# Side-chain variants of a nanobody against a CBS domain-containing protein

Target, a CBS domain-containing protein: MRIGEICTTDTICCTRDETVQGAAMLMRRHHVGDLVVIDTDGGGNVPLGILTDRDIVLAVIAPGLDPASLLAGDIMSDDLLTAGESDDVYETIEHMRLRGIRRVPVVDAQGNLSGIVSADDLLEFLAEEMSELSRIGSWQQSHERRVRQ

Starting nanobody: QVQLQESGGGLVQPGSSLRLSCAASGFTDRIKLEHWVRQAPGKGPEWVSSIVIKSGRTNYATSVKGRFSISRDNPSKTLYLQMNSLRPEDSAVYYCAAHGAASRGGGEPSSLYRGQGTQVTVSS

Backbone model:
């Protein structure tokens, strides 16, 4: 079971040189609470960090700074943990649980951003698996009635 | 946790200079941006200046530009505000504040830290 099969590929990004004002406008336009900050200098899209609406509120709005005077790279989290597309889902859940992380960027073999996986994505996956398991029980119950007569 | 302690406030005459300090202690590795914010009695907080720790880039409110200078001594983790040509309207409690980015490895959320403040009074 691979992370690449579960992750959301419609990930909203910006570069580190995007202004905080521009980042906020991207969040508003796309109805997201965070952006993956990427490096495009090498021709790819390597994730560098994550910028959240909470970062903007706490670092910029609450202190009263001009959001055009700061860049995404100035305030982003750069202690980034990523998952590979080929990583095992259950091992990834374990890593996220141990570190208290709810969203993890997913990268391809070259280290380029290919998606994002969230706790909600994983919960939805597990709920579907539980639903499939319950159908095995229904099968067994139906089979037992038939043989007992 | 991060703790911030301001010092250097006092009562001065108009036209005087004053230097504020803010010492940061605790787990400061994720601090990316530091600011000075001031609050006069009966008014809301007013941002004064900021410094991006990694790049050294500074920003100032128009009301203090040219008179105030922000700096940071990164080894000692001490933030400074040099205030020159002080005016009665600069009288306020001055707070240092720091933004700590989220830690993905430790599970710490992004946070805003603020000190207790130091009073600056410019005699009117």
């Amino acid at each position: 079971m691979r992370i690449g099969e579960i992750c959301t590929t419609d990930t909203i990004c910006c570069t580190r040189d995007e202004t905080v004002q521009g980042a906020a406008m991207l969040m508003r336009r796309h109805h997201v609470g965070d952006l993956v900050v990427i490096d495009t200098d090498g021709g790819g899209n390597v994730p560098l960090g994550i910028l959240t609406d909470r970062d903007i509120v706490l670092a910029v709005i609450a202190p009263g700074l001009d959001p055009a005077s700061l860049l995404a790279g100035d305030i982003m989290s750069d202690d980034l943990l990523t998952a590979g597309e080929s990583d095992d889902v259950y091992e990834t859940i374990e890593h996220m649980r141990l570190r208290g992380i709810r969203r993890v960027p997913v990268v391809d073999a070259q280290g380029n951003l290919s998606g994002i996986v969230s706790a909600d994505d994983l919960l939805e996956f597990l709920a579907e698996e539980m639903s499939e398991l319950s159908r095995i029980g229904s099968w067994q119950q139906s089979h037992e009635r038939r043989v007992r007569q | 946790q991060v703790q911030l302690q301001e010092s250097g406030g006092g009562l001065v005459q108009p036209g005087s200079s004053l230097r504020l300090s803010c010492a940061a202690s605790g787990f400061t590795d994720r601090i990316k941006l530091e600011h000075w914010v001031r609050q006069a009695p009966g008014k809301g907080p007013e941002w004064v200046s900021s410094i991006v720790i990694k790049s050294g880039r500074t920003n100032y409110a128009t009301s203090v530009k040219g008179r105030f200078s922000i700096s940071r001594d990164n080894p000692s983790k001490t933030l400074y505000l040099q205030m020159n040509s002080l005016r009665p309207e600069d009288s306020a409690v001055y707070y240092c504040a720091a933004h700590g980015a989220a830690s993905r490895g430790g599970g710490e959320p992004s946070s805003l830290y603020r000190g207790q403040g130091t009073q600056v009074t410019v005699s009117s």

All structures and binding outcomes here were computed, and none was measured. Residues are numbered sequentially along each chain, not by an antibody scheme.

The site on the target combined a hydrophobic patch (Leu58, Ala59, Leu65, Leu70, Ile75) with acidic residues (Asp55, Asp74, Asp78, Asp79). The binder met it with all three CDRs and framework Trp47. Each round mutated the best design so far, called the template, and was judged against it.

## CDR1 and CDR2 near the target's aspartates

Round 1 put methionine in place of binder Lys32 and isoleucine in place of Val52, which our model estimated greatly diminished binding. Lys32 had formed a salt bridge with target Asp78, and Val52 had rested against target Asp74. The variant could not be placed reliably on the target. Either the lost charge or the added bulk may have been responsible. The starting design remained the template.

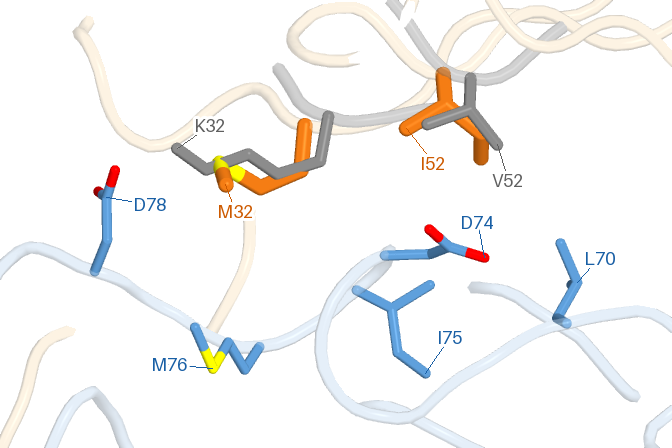
Methionine in place of Lys32 and isoleucine in place of Val52, with old side chains gray, new ones orange, and target residues, including Asp74 and Asp78, blue. Dashes in these pictures mark polar contacts in a single prediction; the description keeps to bonds found in a majority of the models.

In round 2, threonine in place of binder Ser50 with glutamate in place of Arg57 was predicted to be a strongly affinity-reducing change. Ser50 had only grazed target Leu65, whereas Arg57 had lain against target Leu71 and formed a salt bridge with Asp74. No dependable complex emerged. Repulsion between the glutamate and target Asp74 was a plausible cause, though the mutations were not separated. Neither was kept.

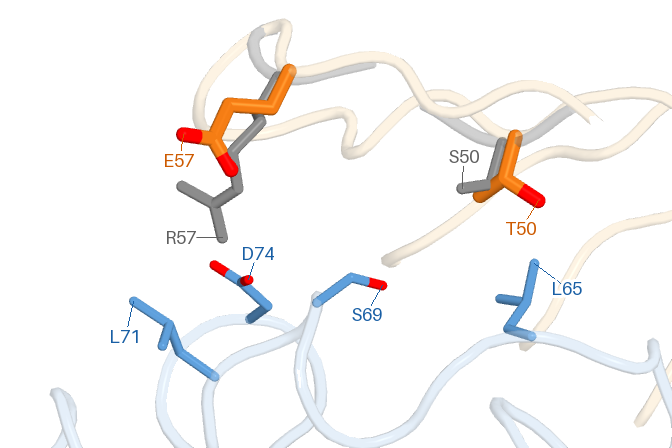
Threonine in place of Ser50 and glutamate in place of Arg57, with target Leu65, Leu71 and Asp74.

## CDR3 and the helix around target Asp55

Round 3 placed arginine at binder Ser110 and tyrosine at Leu112, and against the template the variant lost heavily on predicted affinity. Ser110 had hydrogen-bonded to target Asp55 and, through its backbone, to target Arg54, while Leu112 had leaned on target Leu58. The larger side chains may not have fitted, but the modelled complex was too uncertain to show this. The template stood.

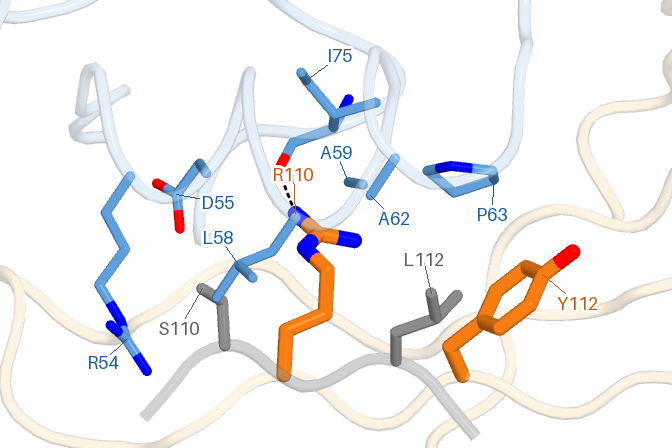
Arginine in place of Ser110 and tyrosine in place of Leu112, with target Arg54, Asp55 and Leu58.

With glycine in place of binder Ala101 in round 4, predicted affinity was roughly maintained. The alanine had packed against target Ser77, whereas glycine only brushed Ser77 and Asp55. Binder Arg57 gained a hydrogen bond to the backbone of target Ser69. Either the methyl group mattered little or its loss was offset, and the template kept alanine.

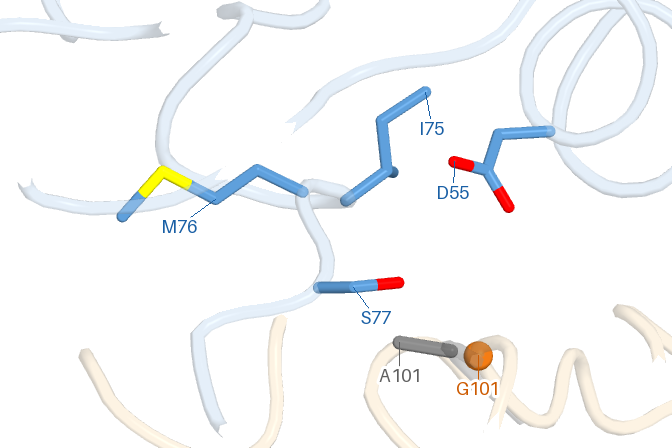
Glycine in place of Ala101, with target Asp55 and Ser77.

In round 5, valine in place of binder Ile53 together with histidine in place of Leu112 seemed favorable to modelled binding. Position 53, in CDR2, made no lasting target contact before or after, and histidine touched target Leu58 more lightly than leucine had. The contacts did not explain the gain, and neither mutation could be credited alone. Both entered the template.

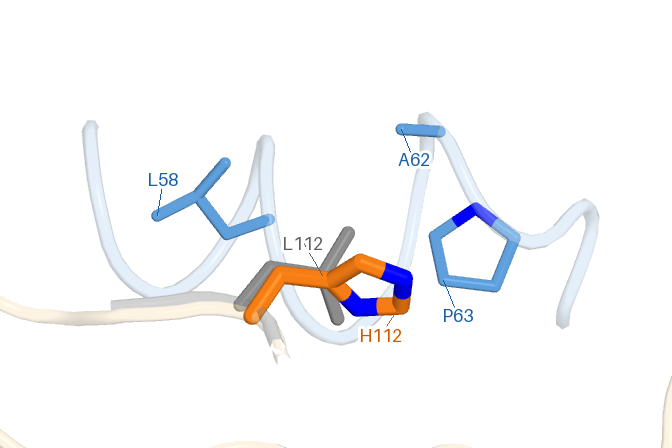
Histidine in place of Leu112, with target Leu58, Ala62 and Pro63.

Round 6, glycine in place of His99 in the binder, greatly weakened predicted binding. The histidine had hydrogen-bonded to target Asp55 and packed against Asp55, Ala59 and Ile75. Glycine held none of these contacts, and the binder shifted. New polar links joined binder Arg57, Ser103 and Arg104 to target Ser69, Asp55 and Asp79, respectively, but apparently could not make up for the missing ring. The mutation was dropped.

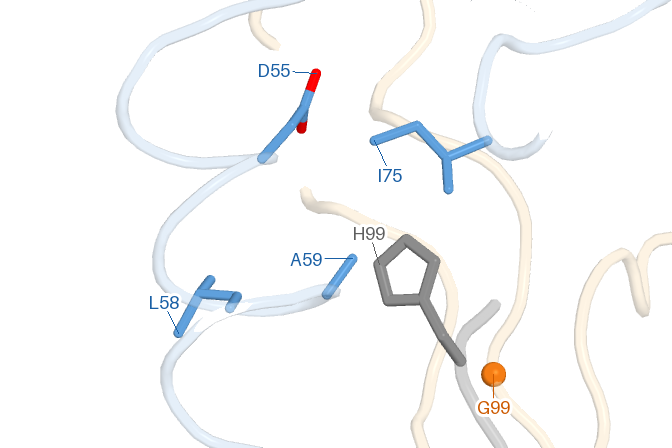
Glycine in place of His99, with target Asp55, Leu58, Ala59 and Ile75.

For round 7, our model estimated that glycine in place of binder Ser103 with arginine in place of Ser110 sharply diminished binding. Position 103 traded a faint contact with target Asp79 for one with Thr52. Arginine lost the serine's hydrogen bonds to target Arg54 and Asp55 and found no stable partner. That looked the likelier cost, and a new salt bridge from binder Arg104 to target Asp79 did not rescue the variant. The template was unchanged.

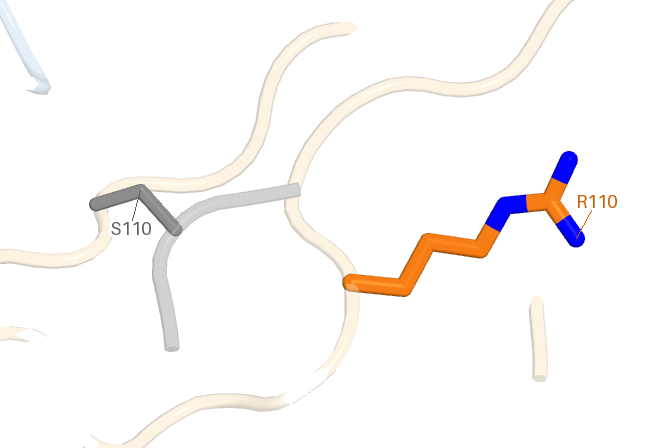
Arginine in place of Ser110, with the earlier binder overlaid on the new pose.

In round 8, glutamine in place of binder Gly100 was computed to be an affinity-enhancing change. Neither residue held a persistent target contact, but binder Arg104 gained a backbone-to-backbone hydrogen bond with target Asp79. Glutamine allows less backbone freedom than glycine, so it may have steadied CDR3 in a suitable shape. It was carried forward.

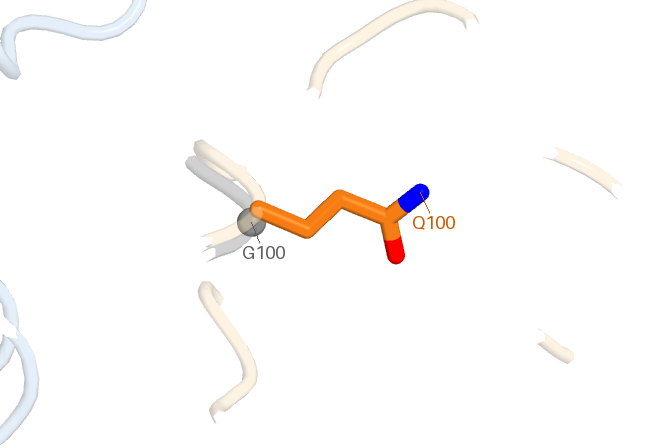
Glutamine in place of binder Gly100.

Against this template, the round 9 variant, with arginine in place of binder His99, lost badly on predicted affinity. Histidine had sat against target Ala59 and Ile75, and with arginine no convincing binding arrangement was found. A long, charged side chain probably suited this hydrophobic spot poorly, despite target Asp55 nearby. It was discarded.

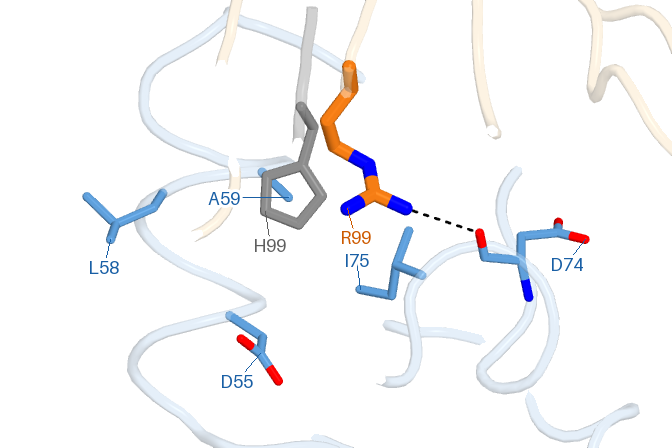
Arginine in place of His99, with target Asp55, Ala59 and Ile75.

## CDR2 and CDR3 along the target's loops

With tyrosine in place of binder Asn59 in round 10, predicted affinity decreased steeply. Tyrosine preserved this CDR2 position's hydrogen bond to the backbone of target Ser69 and added packing against Ser69 and Leu70. However, binder His99 lost contact with target Ile75. The ring may have disturbed the binder's seating, though the contacts did not account for so large a drop. Asparagine stayed.

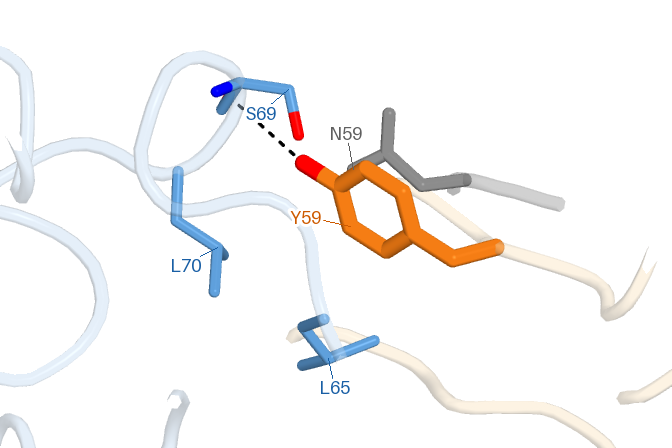
Tyrosine in place of Asn59, with target Leu65, Ser69 and Leu70.

In round 11, glutamate in place of binder Arg104 seemed largely inconsequential for modelled binding. Packing against target Ser77 and Asp79 disappeared, as did that of binder His99 against target Ile75. Glutamate still touched target Ile50 and kept the backbone-to-backbone hydrogen bond with Asp79. Tolerance of a charge reversal suggested that the main chain mattered more here than the charge. The template retained arginine.

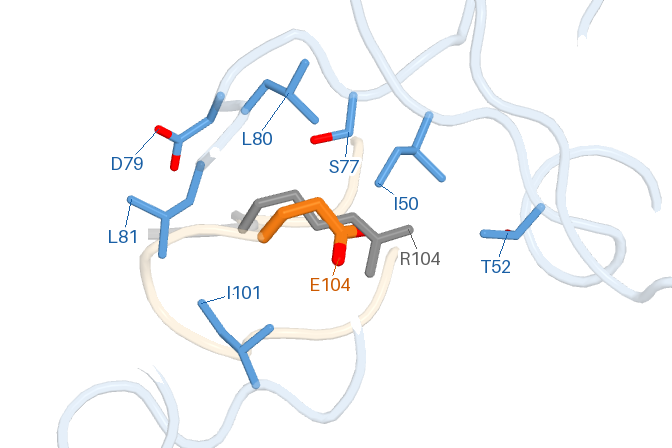
Glutamate in place of Arg104, with target Ile50, Ser77 and Asp79.

Round 12, lysine in place of Val52 and methionine in place of His112 in the binder, severely weakened predicted binding. Val52 had packed against target Asp74, and His112 had skimmed target Leu58 and Pro63. Lysine might in principle have paired with the aspartate, but the variant had no trustworthy placement, leaving the cause unresolved. Neither mutation was kept.

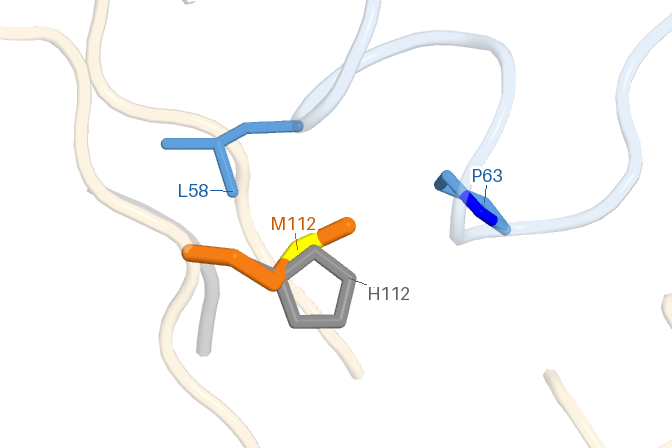
Methionine in place of His112, with target Leu58 and Pro63.

## CDR3 near target Asp55, Ile75 and Ser77

In round 13, our model estimated that arginine in place of binder Ser110, now alone, greatly diminished binding. The hydrogen bonds to target Arg54 and Asp55 vanished without replacement. Binder Leu33 and His99 also came away from target Ile75, and binder Ser103 lost its hydrogen bond to target Asp79. This mutation could therefore have accounted for rounds 3 and 7, probably because arginine was too large for the serine's place. Serine stayed.

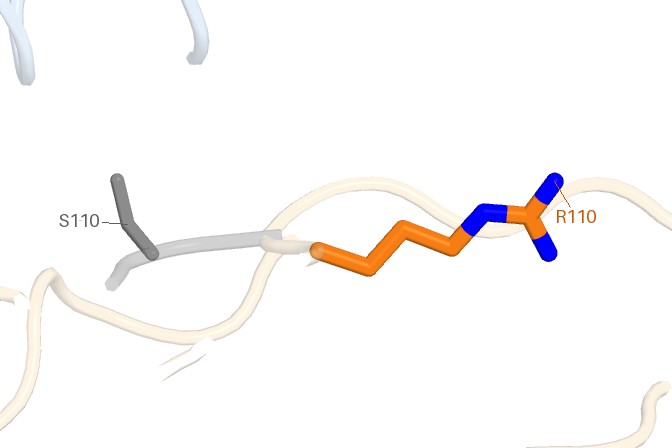
Arginine in place of Ser110, with the earlier binder superimposed on the new pose.

In round 14, phenylalanine in place of binder His99 was predicted to be an affinity-enhancing change. It kept the contacts with target Ala59 and Ile75 and extended them to Asp55 and Leu58. Binder Leu33 reached target Leu65, while binder Trp47 left target Gly64. Taken with glycine and arginine, this suggested a spot that favored a ring, preferably a nonpolar one. Phenylalanine joined the template.

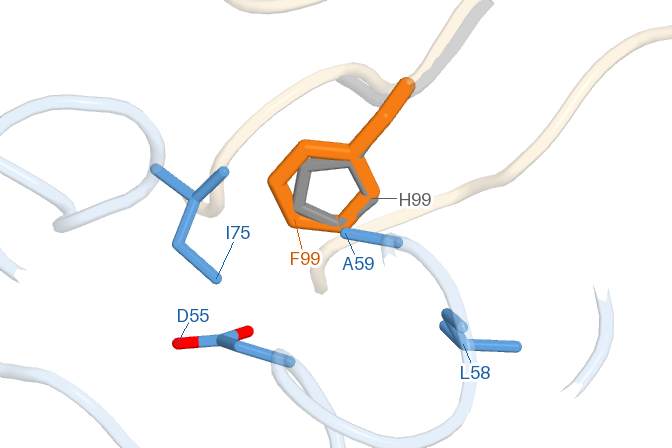
Phenylalanine in place of His99, with target Asp55, Leu58, Ala59 and Ile75.

Against that template, the round 15 variant, with proline in place of binder Ala102, lost on predicted affinity. Proline retained the backbone hydrogen bond to target Ser77 and added packing against Asp55 and Ser77, so the contacts did not explain the loss. Its rigid ring may have strained the loop. Alanine was kept.

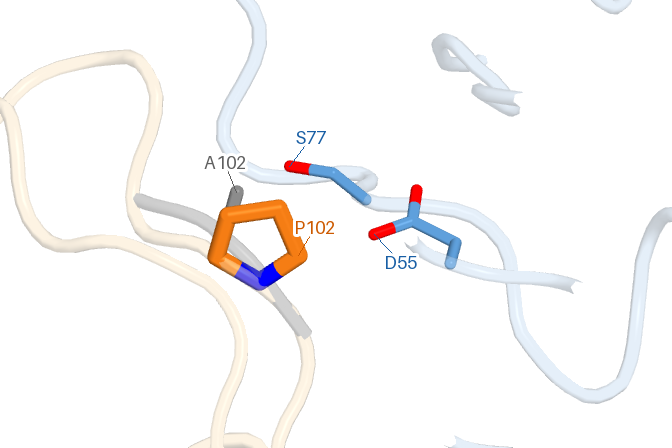
Proline in place of Ala102, with target Asp55 and Ser77.

## The whole interface

The best design came from round 14: QVQLQESGGGLVQPGSSLRLSCAASGFTDRIKLEHWVRQAPGKGPEWVSSIVVKSGRTNYATSVKGRFSISRDNPSKTLYLQMNSLRPEDSAVYYCAAFQAASRGGGEPSSHYRGQGTQVTVSS

It carried valine in place of Ile53, phenylalanine in place of His99, glutamine in place of Gly100 and histidine in place of Leu112. Its predicted binding ranked far above that of the start, and its interface was modelled with confidence.

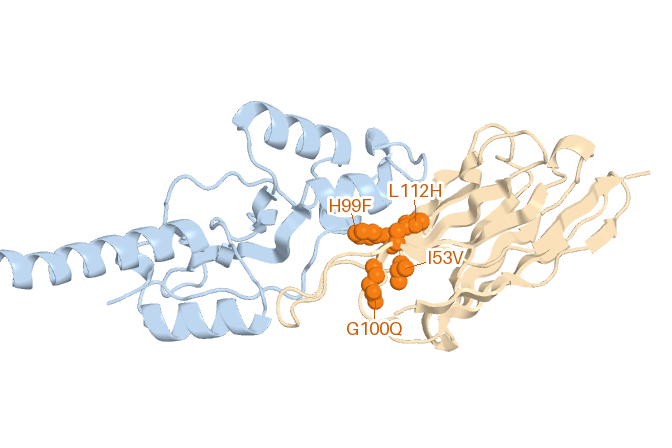
The final complex, with the target pale blue, the binder pale orange and side chains that differ from the start as orange spheres.

The predictions favored a hydrophobic center, with a nonpolar aromatic ring at binder position 99 against target Leu58, Ala59 and Ile75. Binder Leu33, His35 and Trp47, never varied, covered the area around target Leu65. Nearby, the predictions favored a small hydrogen-bonding serine at binder position 110. The best design also retained binder Val52 and the salt bridges from binder Lys32 and Arg57 to target Asp78 and Asp74, although these positions were changed only in double mutants.

Along target Ser77 to Asp79, CDR3 seemed to rely largely on backbone hydrogen bonds. Glutamine was preferred to glycine at binder position 100, and either charge was tolerated at 104. In the binder, the predictions disfavored glycine or arginine at 99, arginine at 110, tyrosine at 59 and proline at 102. Neither extra contacts nor extra positive charge near this acidic surface was enough by itself to improve predicted binding.